# Minibinder design against a Pneumocystis PRELI/MSF1 protein

An arginine on one strand of the target, a PRELI/MSF1 domain-containing protein from Pneumocystis, gave this site its character. It offered the starting minibinder a salt bridge, a hydrogen bond and a long side chain to rest against. All structures and outcomes here were computed, with binding judged from a model's assessment of the interface and never measured.

Target sequence: MVKFYKSSYYYEYSWPIVTLAWFLRYPNPYSKHVVSVDVVDRYVDNQGCLRTTRLILKDGKLPKWGAKLFKISQSYILEDSIVNLESNEMHTFIRNLDHTKVMKVVENQTYSVSHNNSCQTFVNVTAQIKSSFGWGFTNKIEKFGVIKFSKNLINSRAGMTHVLKVLRDNGWAKHNNMFV

Starting binder, 67 residues: NKDVSAADLLLYLSYPDDLDEESRIRLAKVLSRKIKEGNISEKAIDKLAKDPSPEVRELIEIAKANR

The two are predicted to dock like this:
């Protein structure tokens, strides 16, 4: 009683700028449901990787039949990331903290330099969607969760593309000067 | 076509306000290699060279000397 999702795709931008865009992706026109994003922990581990934990508050909406049943309006999301400069890889691990009996979504992504082109970034996405609600609703909720996750991924990619275009058009040099 | 280096990205995301001294020392060890390779901006090197940690400053000065 678990549904799985897998997808892979490319951004036509180098790994460093995609990684920057990922951290800066909120807000964007495709993320209006994101209410707040807070860095709650950040450190460099003994392998030299940057580790970041962010707490995200999202407005959650269910289809009409689910909204009446579950009374869900907002959800906290925990986002962990690992940035490895030696391998030029970012690993992300994102999961909801609220409403986990209704639906638990665990998402993993990897961002790496494309083997085909060093100016491309390869993204691999996996997710697990599980409901512990029971009694005939579990399969319906999990199927809805997979569809919702797939739709959210399309919006996330559109948001990333928007941010990447902003960074390209305004020049990374403008942002780099912020390091003064 | 001006790309951002991975080292400059990491500094932008985290330095100096988000990291404790142990993390900054670990970061300086990683970035020492990037300094020797020429894969980091001079502005970033100058910022690291002024770190409040003596251990960070020593790592950076050694890396600069070995460029």
């Amino acid at each position: 009683m678990v549904k799985f999702y897998k997808s892979s795709y490319y951004y036509e931008y180098s790994w460093p700028i995609v990684t920057l865009a990922w951290f800066l992706r909120y807000p964007n026109p495709y993320s209006k449901h994101v209410v707040s994003v807070d860095v709650v922990d950040r450190y460099v581990d003994n392998q030299g990787c940057l580790r970041t934990t962010r707490l995200i508050l999202k407005d959650g909406k269910l289809p009409k039949w689910g909204a009446k049943l579950f009374k869900i309006s907002q959800s906290y999301i925990l986002e962990d990331s690992i940035v490895n400069l030696e391998s030029n890889e970012m690993h992300t691990f994102i999961r909801n903290l609220d409403h986990t009996k209704v639906m638990k979504v665990v998402e993993n992504q990897t961002y790496s330099v494309s083997h085909n082109n060093s100016c491309q970034t390869f993204v691999n996405v996996t997710a697990q969607i599980k409901s512990s609600f029971g009694w005939g609703f579990t399969n319906k909720i999990e199927k809805f969760g997979v569809i919702k996750f797939s739709k959210n991924l399309i919006n996330s990619r559109a948001g990333m593309t928007h941010v990447l275009k902003v960074l390209r058009d305004n020049g990374w040099a403008k942002h780099n000067n912020m390091f003064v | 076509n001006k790309d951002v280096s991975a080292a400059d990205l990491l500094l932008y995301l985290s330095y100096p306000d988000d990291l404790d001294e142990e993390s900054r020392i670990r970061l300086a060890k990683v970035l020492s290699r990037k300094i020797k390779e020429g894969n980091i901006s001079e502005k970033a090197i100058d910022k690291l060279a002024k770190d409040p940690s003596p251990e960070v400053r020593e790592l950076i000065e050694i890396a600069k000397a070995n460029r």

That arginine, target R42, met the binder's first helix and the loop after it. The first helix also covered hydrophobic target residues, including P16, L20, F23 and W172, while the second ran past target V44, L85 and E86. Each trial made one or more swaps in the reference, meaning the best binder up to that point.

## The hydrophobic surface around target W15 and L85

Trial 1, A6W in the first helix, scored far below the reference. Binder A6 had only grazed target W15, P16, L85 and N88. The tryptophan settled against W15 and L85, but binder L9 lost target P16 and binder S14 lost target L50. The large ring probably made its own contacts at the expense of the helix's overall fit.

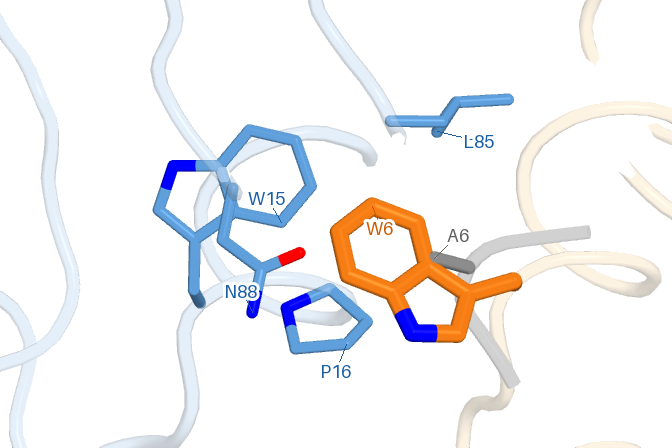
Binder swap A6W, with the old side chain in gray, the new one in orange, and target W15, P16, L85 and N88 in blue. Throughout, dashed lines are the polar contacts of just the one model drawn; the text follows the consensus of the predictions, so the two can differ.

Trial 2 paired V4S in the opening loop with V30L in the second helix, and was predicted to weaken binding greatly. Binder V4 had rested on target P16, I17 and W172, and binder V30 on target G48 and L85. The variant could not be placed reliably, so its contacts were unknown. Serine may have given up useful hydrophobic packing, or leucine may have crowded the second helix.

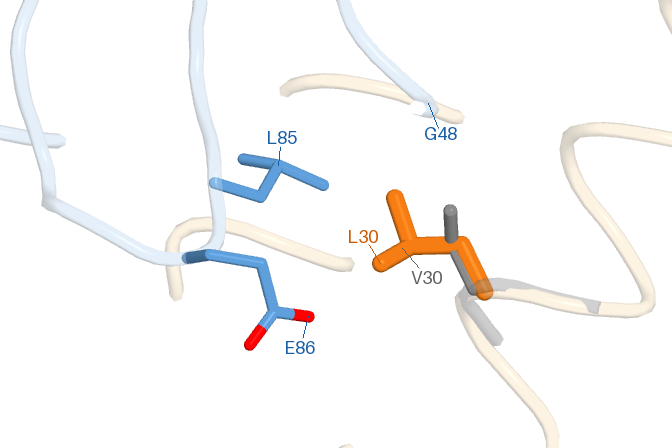
Binder swap V30L beside target G48, L85 and E86.

In trial 3, A6F and L13D, both in the first helix, were predicted to destabilize the complex severely. Binder L13 had lain against target F23 and L50, with its backbone hydrogen-bonded to target R42. No dependable pose emerged for the variant. A carboxylate would be costly to bury there, and phenylalanine may have posed the same size problem as tryptophan, but the trial did not separate the two.

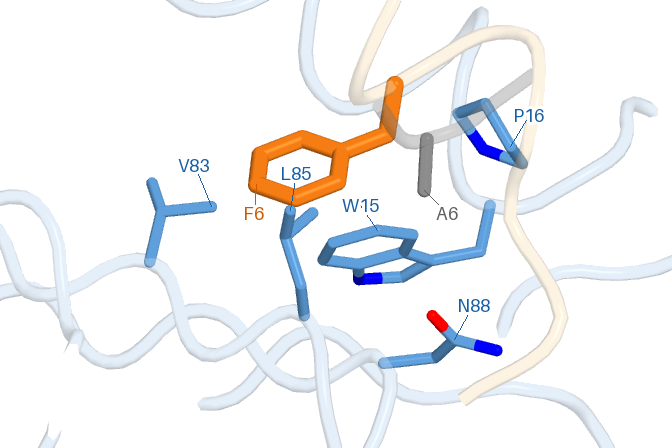
Binder swap A6F, laid onto the earlier design's pose, with target W15, P16, V83, L85 and N88.

Trial 4 combined V4L in the opening loop with L27W in the second helix, and was predicted to strengthen binding. Binder L27 had hardly reached target V44, whereas the tryptophan spanned V44, L50 and L85, a nonpolar patch suited to a broad ring. Binder L4 kept only target W172 from the valine's partners. The contacts pointed to the tryptophan as the likelier source of the gain, although neither swap was tested alone. Both were carried forward.

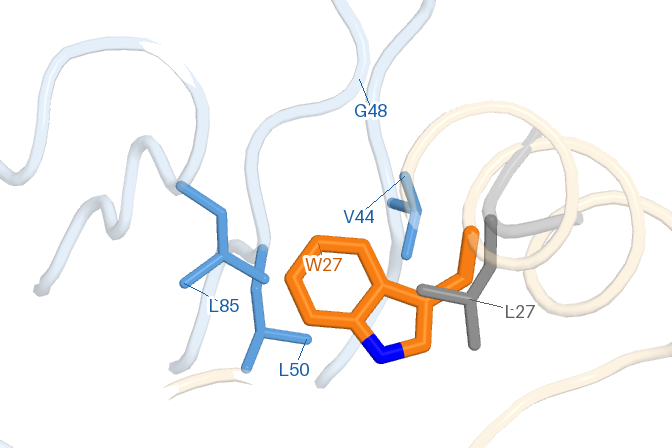
Binder swap L27W with target V44, G48, L50 and L85.

## Target R42 and the helical face at L20

Trial 5, with S5A in the opening loop and D18W in the loop after the first helix, scored below the new reference. Binder position 5 only brushed target P16 with either side chain. Binder D18 had formed the salt bridge with target R42, while the tryptophan lay against target V39 and V180 and hydrogen-bonded to the V180 backbone. Binder S14 also lost its contact with R42. The new interactions apparently did not repay the loosened hold on the arginine.

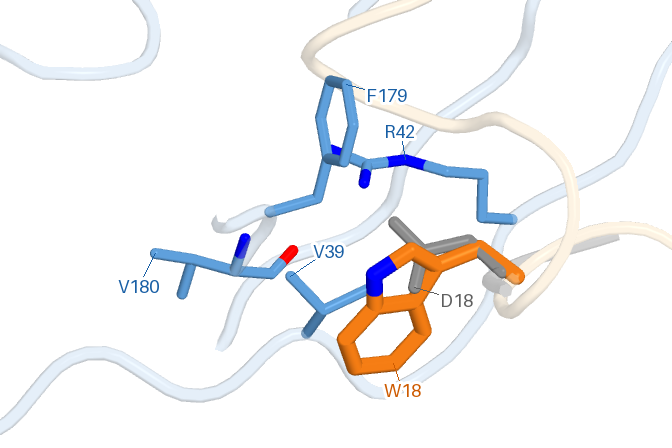
Binder swap D18W with target V39, R42, F179 and V180.

For trial 6, L9E in the first helix together with D18S, the prediction was weaker binding. In the reference, binder L9 touched target L20 and W172, and the glutamate kept only L20. The serine gave up the salt bridge and scarcely reached target R42. Binder L10 also lost target V83, and binder S14 lost R42. Either the missing charge pair or a new charge beside a hydrophobic surface could have accounted for the decline.

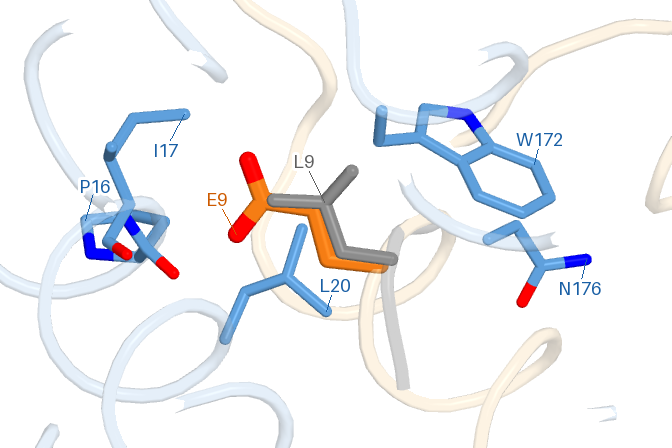
Binder swap L9E with target P16, I17, L20, W172 and N176.

## The target's V44 strand and L85–E86 loop

Trial 7 placed R26Q and K34Y in the second helix and scored far below the reference. Binder R26 had hydrogen-bonded to the backbone of target V44 and stretched along V44, D45 and N46. The shorter glutamine still touched V44 but lost the rest, including the bond. The tyrosine preserved both the packing and the backbone hydrogen bond that binder K34 had made with target L85, which left R26Q as the stronger suspect.

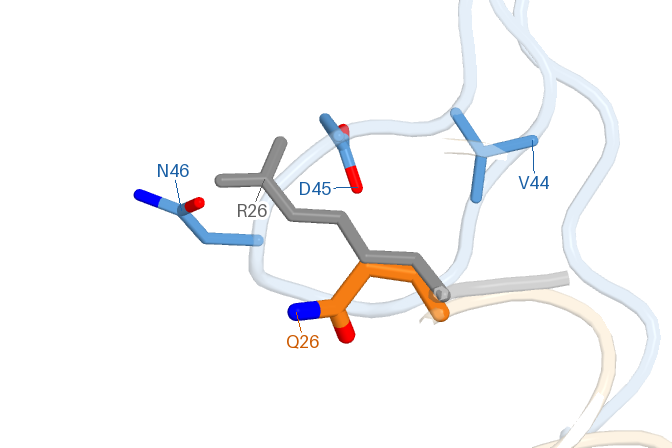
Binder swap R26Q alongside target V44, D45 and N46.

Trial 8, R33Y alone in the second helix, was predicted to weaken binding sharply. Binder R33 had formed a salt bridge with target E86, and the tyrosine found no lasting partner. This loop of the target appeared to need a positive charge opposite its glutamate, which a neutral ring could not supply.

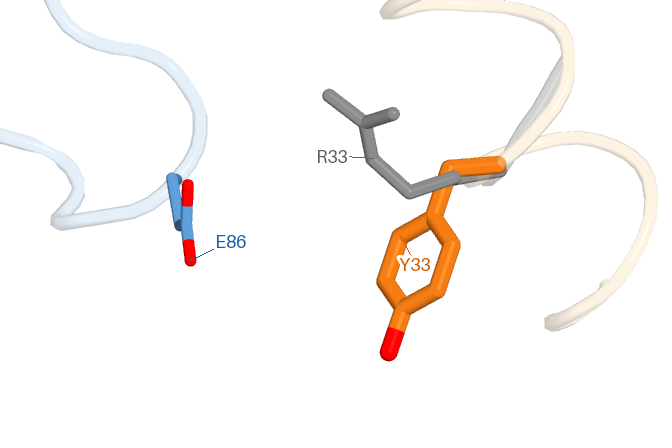
Binder swap R33Y with target E86.

Trial 9 joined N1S at the binder's amino terminus with K34S, and was predicted to destabilize the complex greatly. Position 1 had no persistent contact with the target before or after. At position 34, serine lost the lysine's packing and backbone hydrogen bond with target L85. Binder S14 also parted from target R42, and binder S23 from target Y43. The simplest reading was that serine was too short to reach the L85 loop.

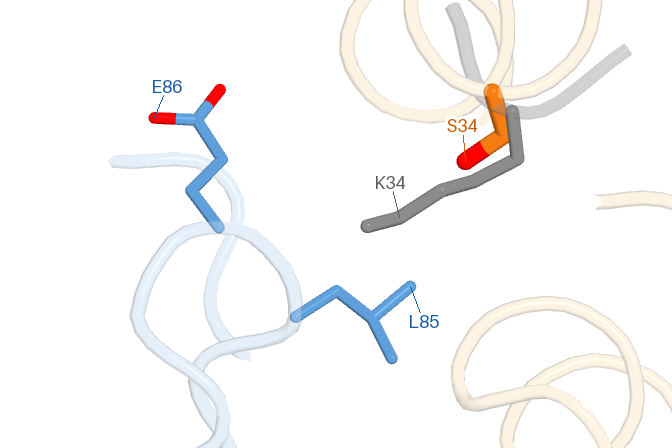
Binder swap K34S with target L85 and E86.

In trial 10, the second-helix swaps L31E and R33Y scored far below the reference. Binder L31 had only skimmed target L85, and the variant had no trustworthy placement from which to read new contacts. R33Y had already been very costly alone, so any further penalty from putting glutamate near target L85 and the acidic E86 remained conjecture.

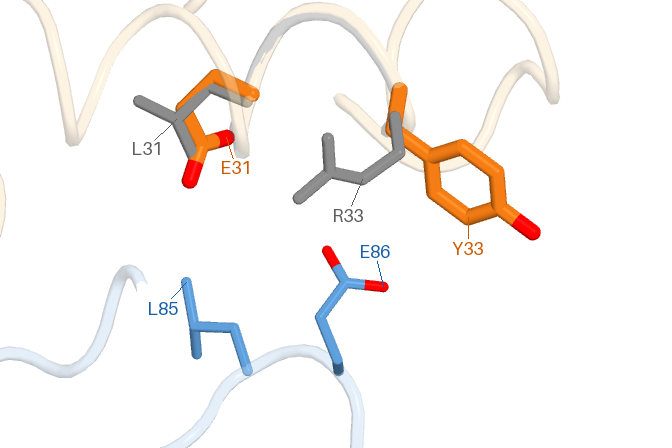
Binder swaps R33Y and L31E, laid onto the earlier design's pose, with target L85 and E86.

## The surfaces at target P16, L20 and L85

Trial 11, L9A in the first helix, was predicted to stabilize the complex. Binder L9 had leaned on target L20 and W172, whereas the alanine made only glancing contact with P16 and L20, and the binder shifted its pose. Reduced contact did not itself explain the gain, though a smaller side chain may have let the helix settle more favorably. L9A became part of the reference.

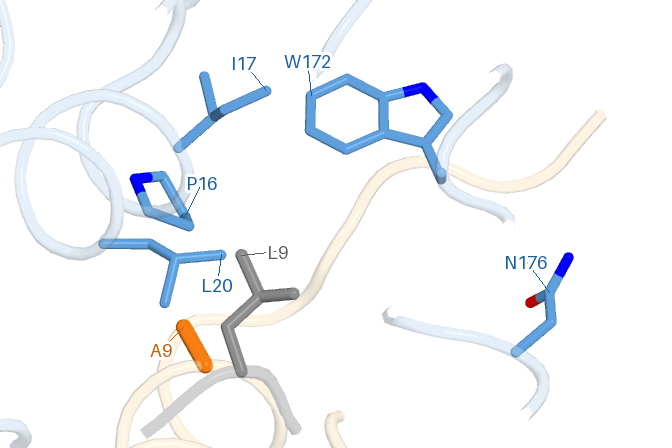
Binder swap L9A with target P16, I17, L20, W172 and N176.

Trial 12 brought S5P to the opening loop and L31M to the second helix, and scored above that reference. The proline, like the serine, barely met target P16, while the methionine turned a marginal contact with target L85 into firm packing. Binder Y12 gained contact with target F179, although binder E37 came close to the like-charged target E86. Proline may have steadied the start of the first helix, or flexible methionine may have fitted L85 better. Both swaps were kept, with their shares unresolved.

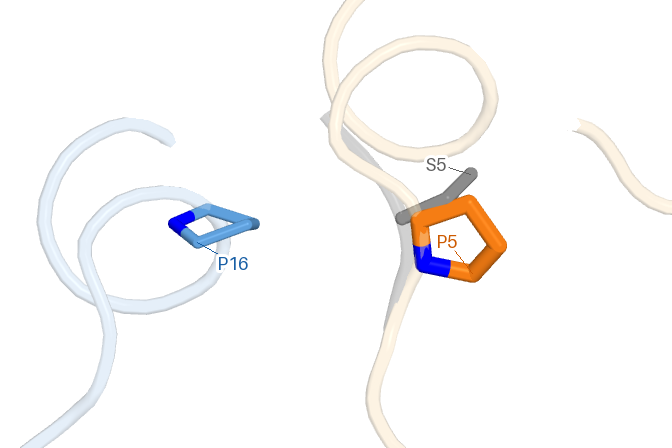
Binder swap S5P with target P16.

## Target F23 and the R42–V44 strand

Trial 13 tested L13D alone and was predicted to weaken binding severely. Binder L13 had rested on target F23 and hydrogen-bonded through its backbone to target R42, but the aspartate held no steady contact. The pose moved, and binder L4, A6 and D8 lost target I17, W15 and F179, respectively. A short, charged side chain seemed unable to occupy this hydrophobic spot, which might also have been enough to explain trial 3.

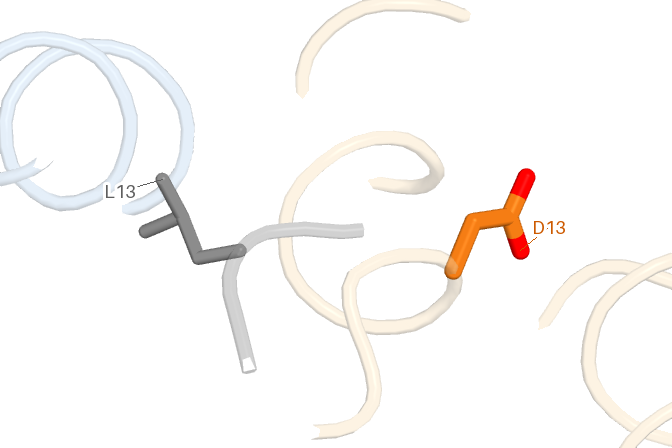
Binder swap L13D, with the old binder laid onto the new pose and no target residue close enough to be drawn.

S23R in the second helix, trial 14, scored far below the reference. Binder S23 had sat against target Y43 and V44 and hydrogen-bonded to the V44 backbone. The arginine retained only Y43, while binder S14 lost target R42 and binder L19 lost both R42 and Y43. A small hydroxyl probably allowed a close approach to the strand that the long arginine obstructed.

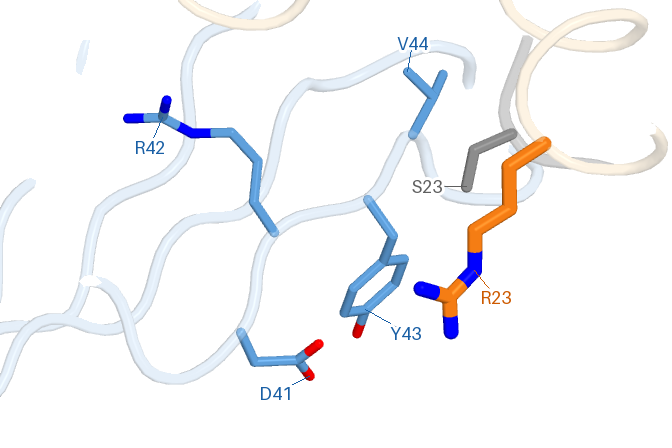
Binder swap S23R with target D41, R42, Y43 and V44.

## Target W15, P16 and the strand at D45

Trial 15 combined A6L with K43L in the third helix and was predicted to destabilize the complex greatly. Binder A6 by then nestled against target W15 and P16, and the leucine added T19, L20 and L85. Binder position 43 went from no stable contact to a faint one with target N176. Binder A9 gained target L20 and binder L10 traded target V83 for F23, while binder L4 and D8 lost target I17 and F179. As in trial 1, bulk at position 6 may have disturbed the helix's seating despite adding local contacts, though K43L could not be cleared.

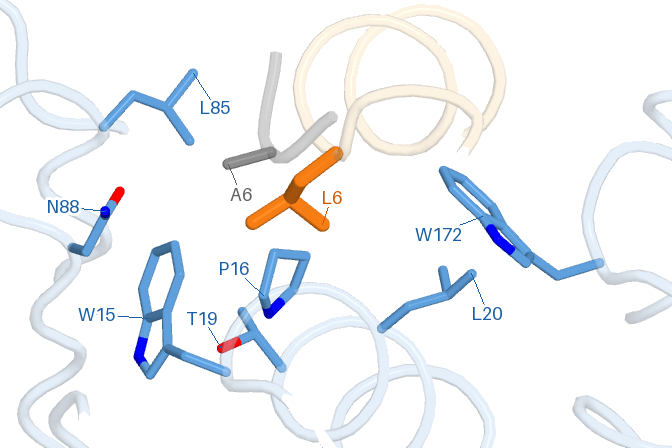
Binder swap A6L with target W15, P16, T19, L20, L85, N88 and W172.

With A6P and R26E, trial 16 was predicted to weaken binding steeply. The proline kept the alanine's contacts with target W15 and P16. The glutamate still touched target V44 but lost the backbone hydrogen bond and the contacts with D45 and N46. The pose shifted, and binder D8, L11 and Y12 all left target F179. Glutamate could not donate that bond and may have been repelled by D45, while proline may have altered the first helix's backbone.

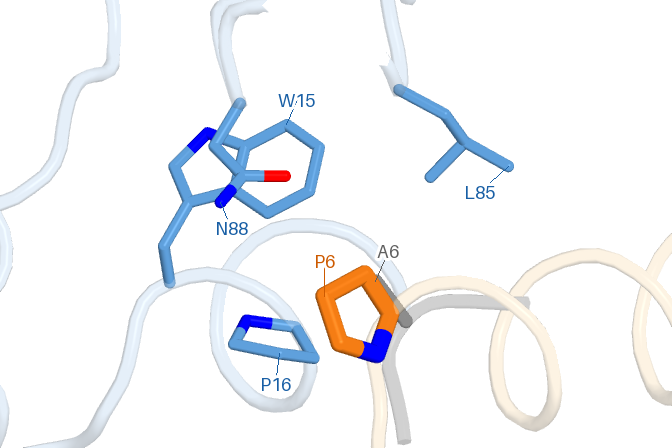
Binder swap A6P with target W15, P16, L85 and N88.

## The interface as a whole

The best design came from trial 12. It carried V4L, S5P, L9A, L27W and L31M, scored far above the starting binder, and had a confidently predicted interface.

Final binder: NKDLPAADALLYLSYPDDLDEESRIRWAKVMSRKIKEGNISEKAIDKLAKDPSPEVRELIEIAKANR

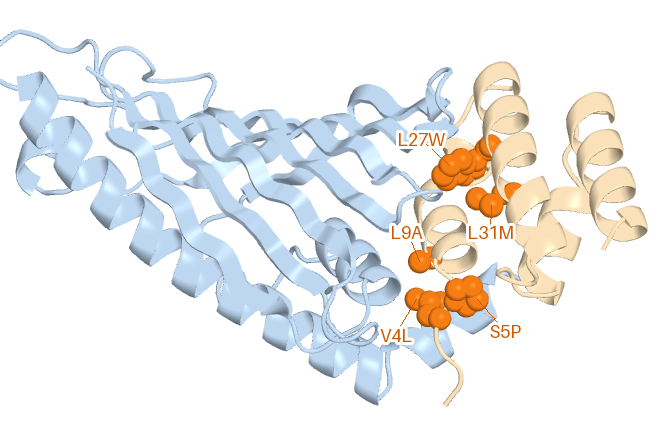
The whole final complex, with the target in pale blue, the binder in pale orange, and side chains that differ from the start as orange spheres.

The predictions favored a hydrophobic center held by specific polar contacts. Single swaps gave the clearest guidance: a nonpolar binder L13 against target F23, a small hydrogen-bonding S23 at the target V44 backbone, a positive R33 opposite target E86, and compact alanines at binder positions 6 and 9.

Paired swaps gave less certain support to an acidic binder D18 at target R42, and to the long hydrogen-bond donors R26 and K34 at the backbones of target V44 and L85. They also favored a broad binder W27 over target V44, L50 and L85, with nonpolar side chains at binder positions 4 and 31. The changes to avoid were bulk at binder positions 6 and 23, an acid at 13, and any swap that gave up a salt bridge or one of these backbone hydrogen bonds, even when it added contacts elsewhere.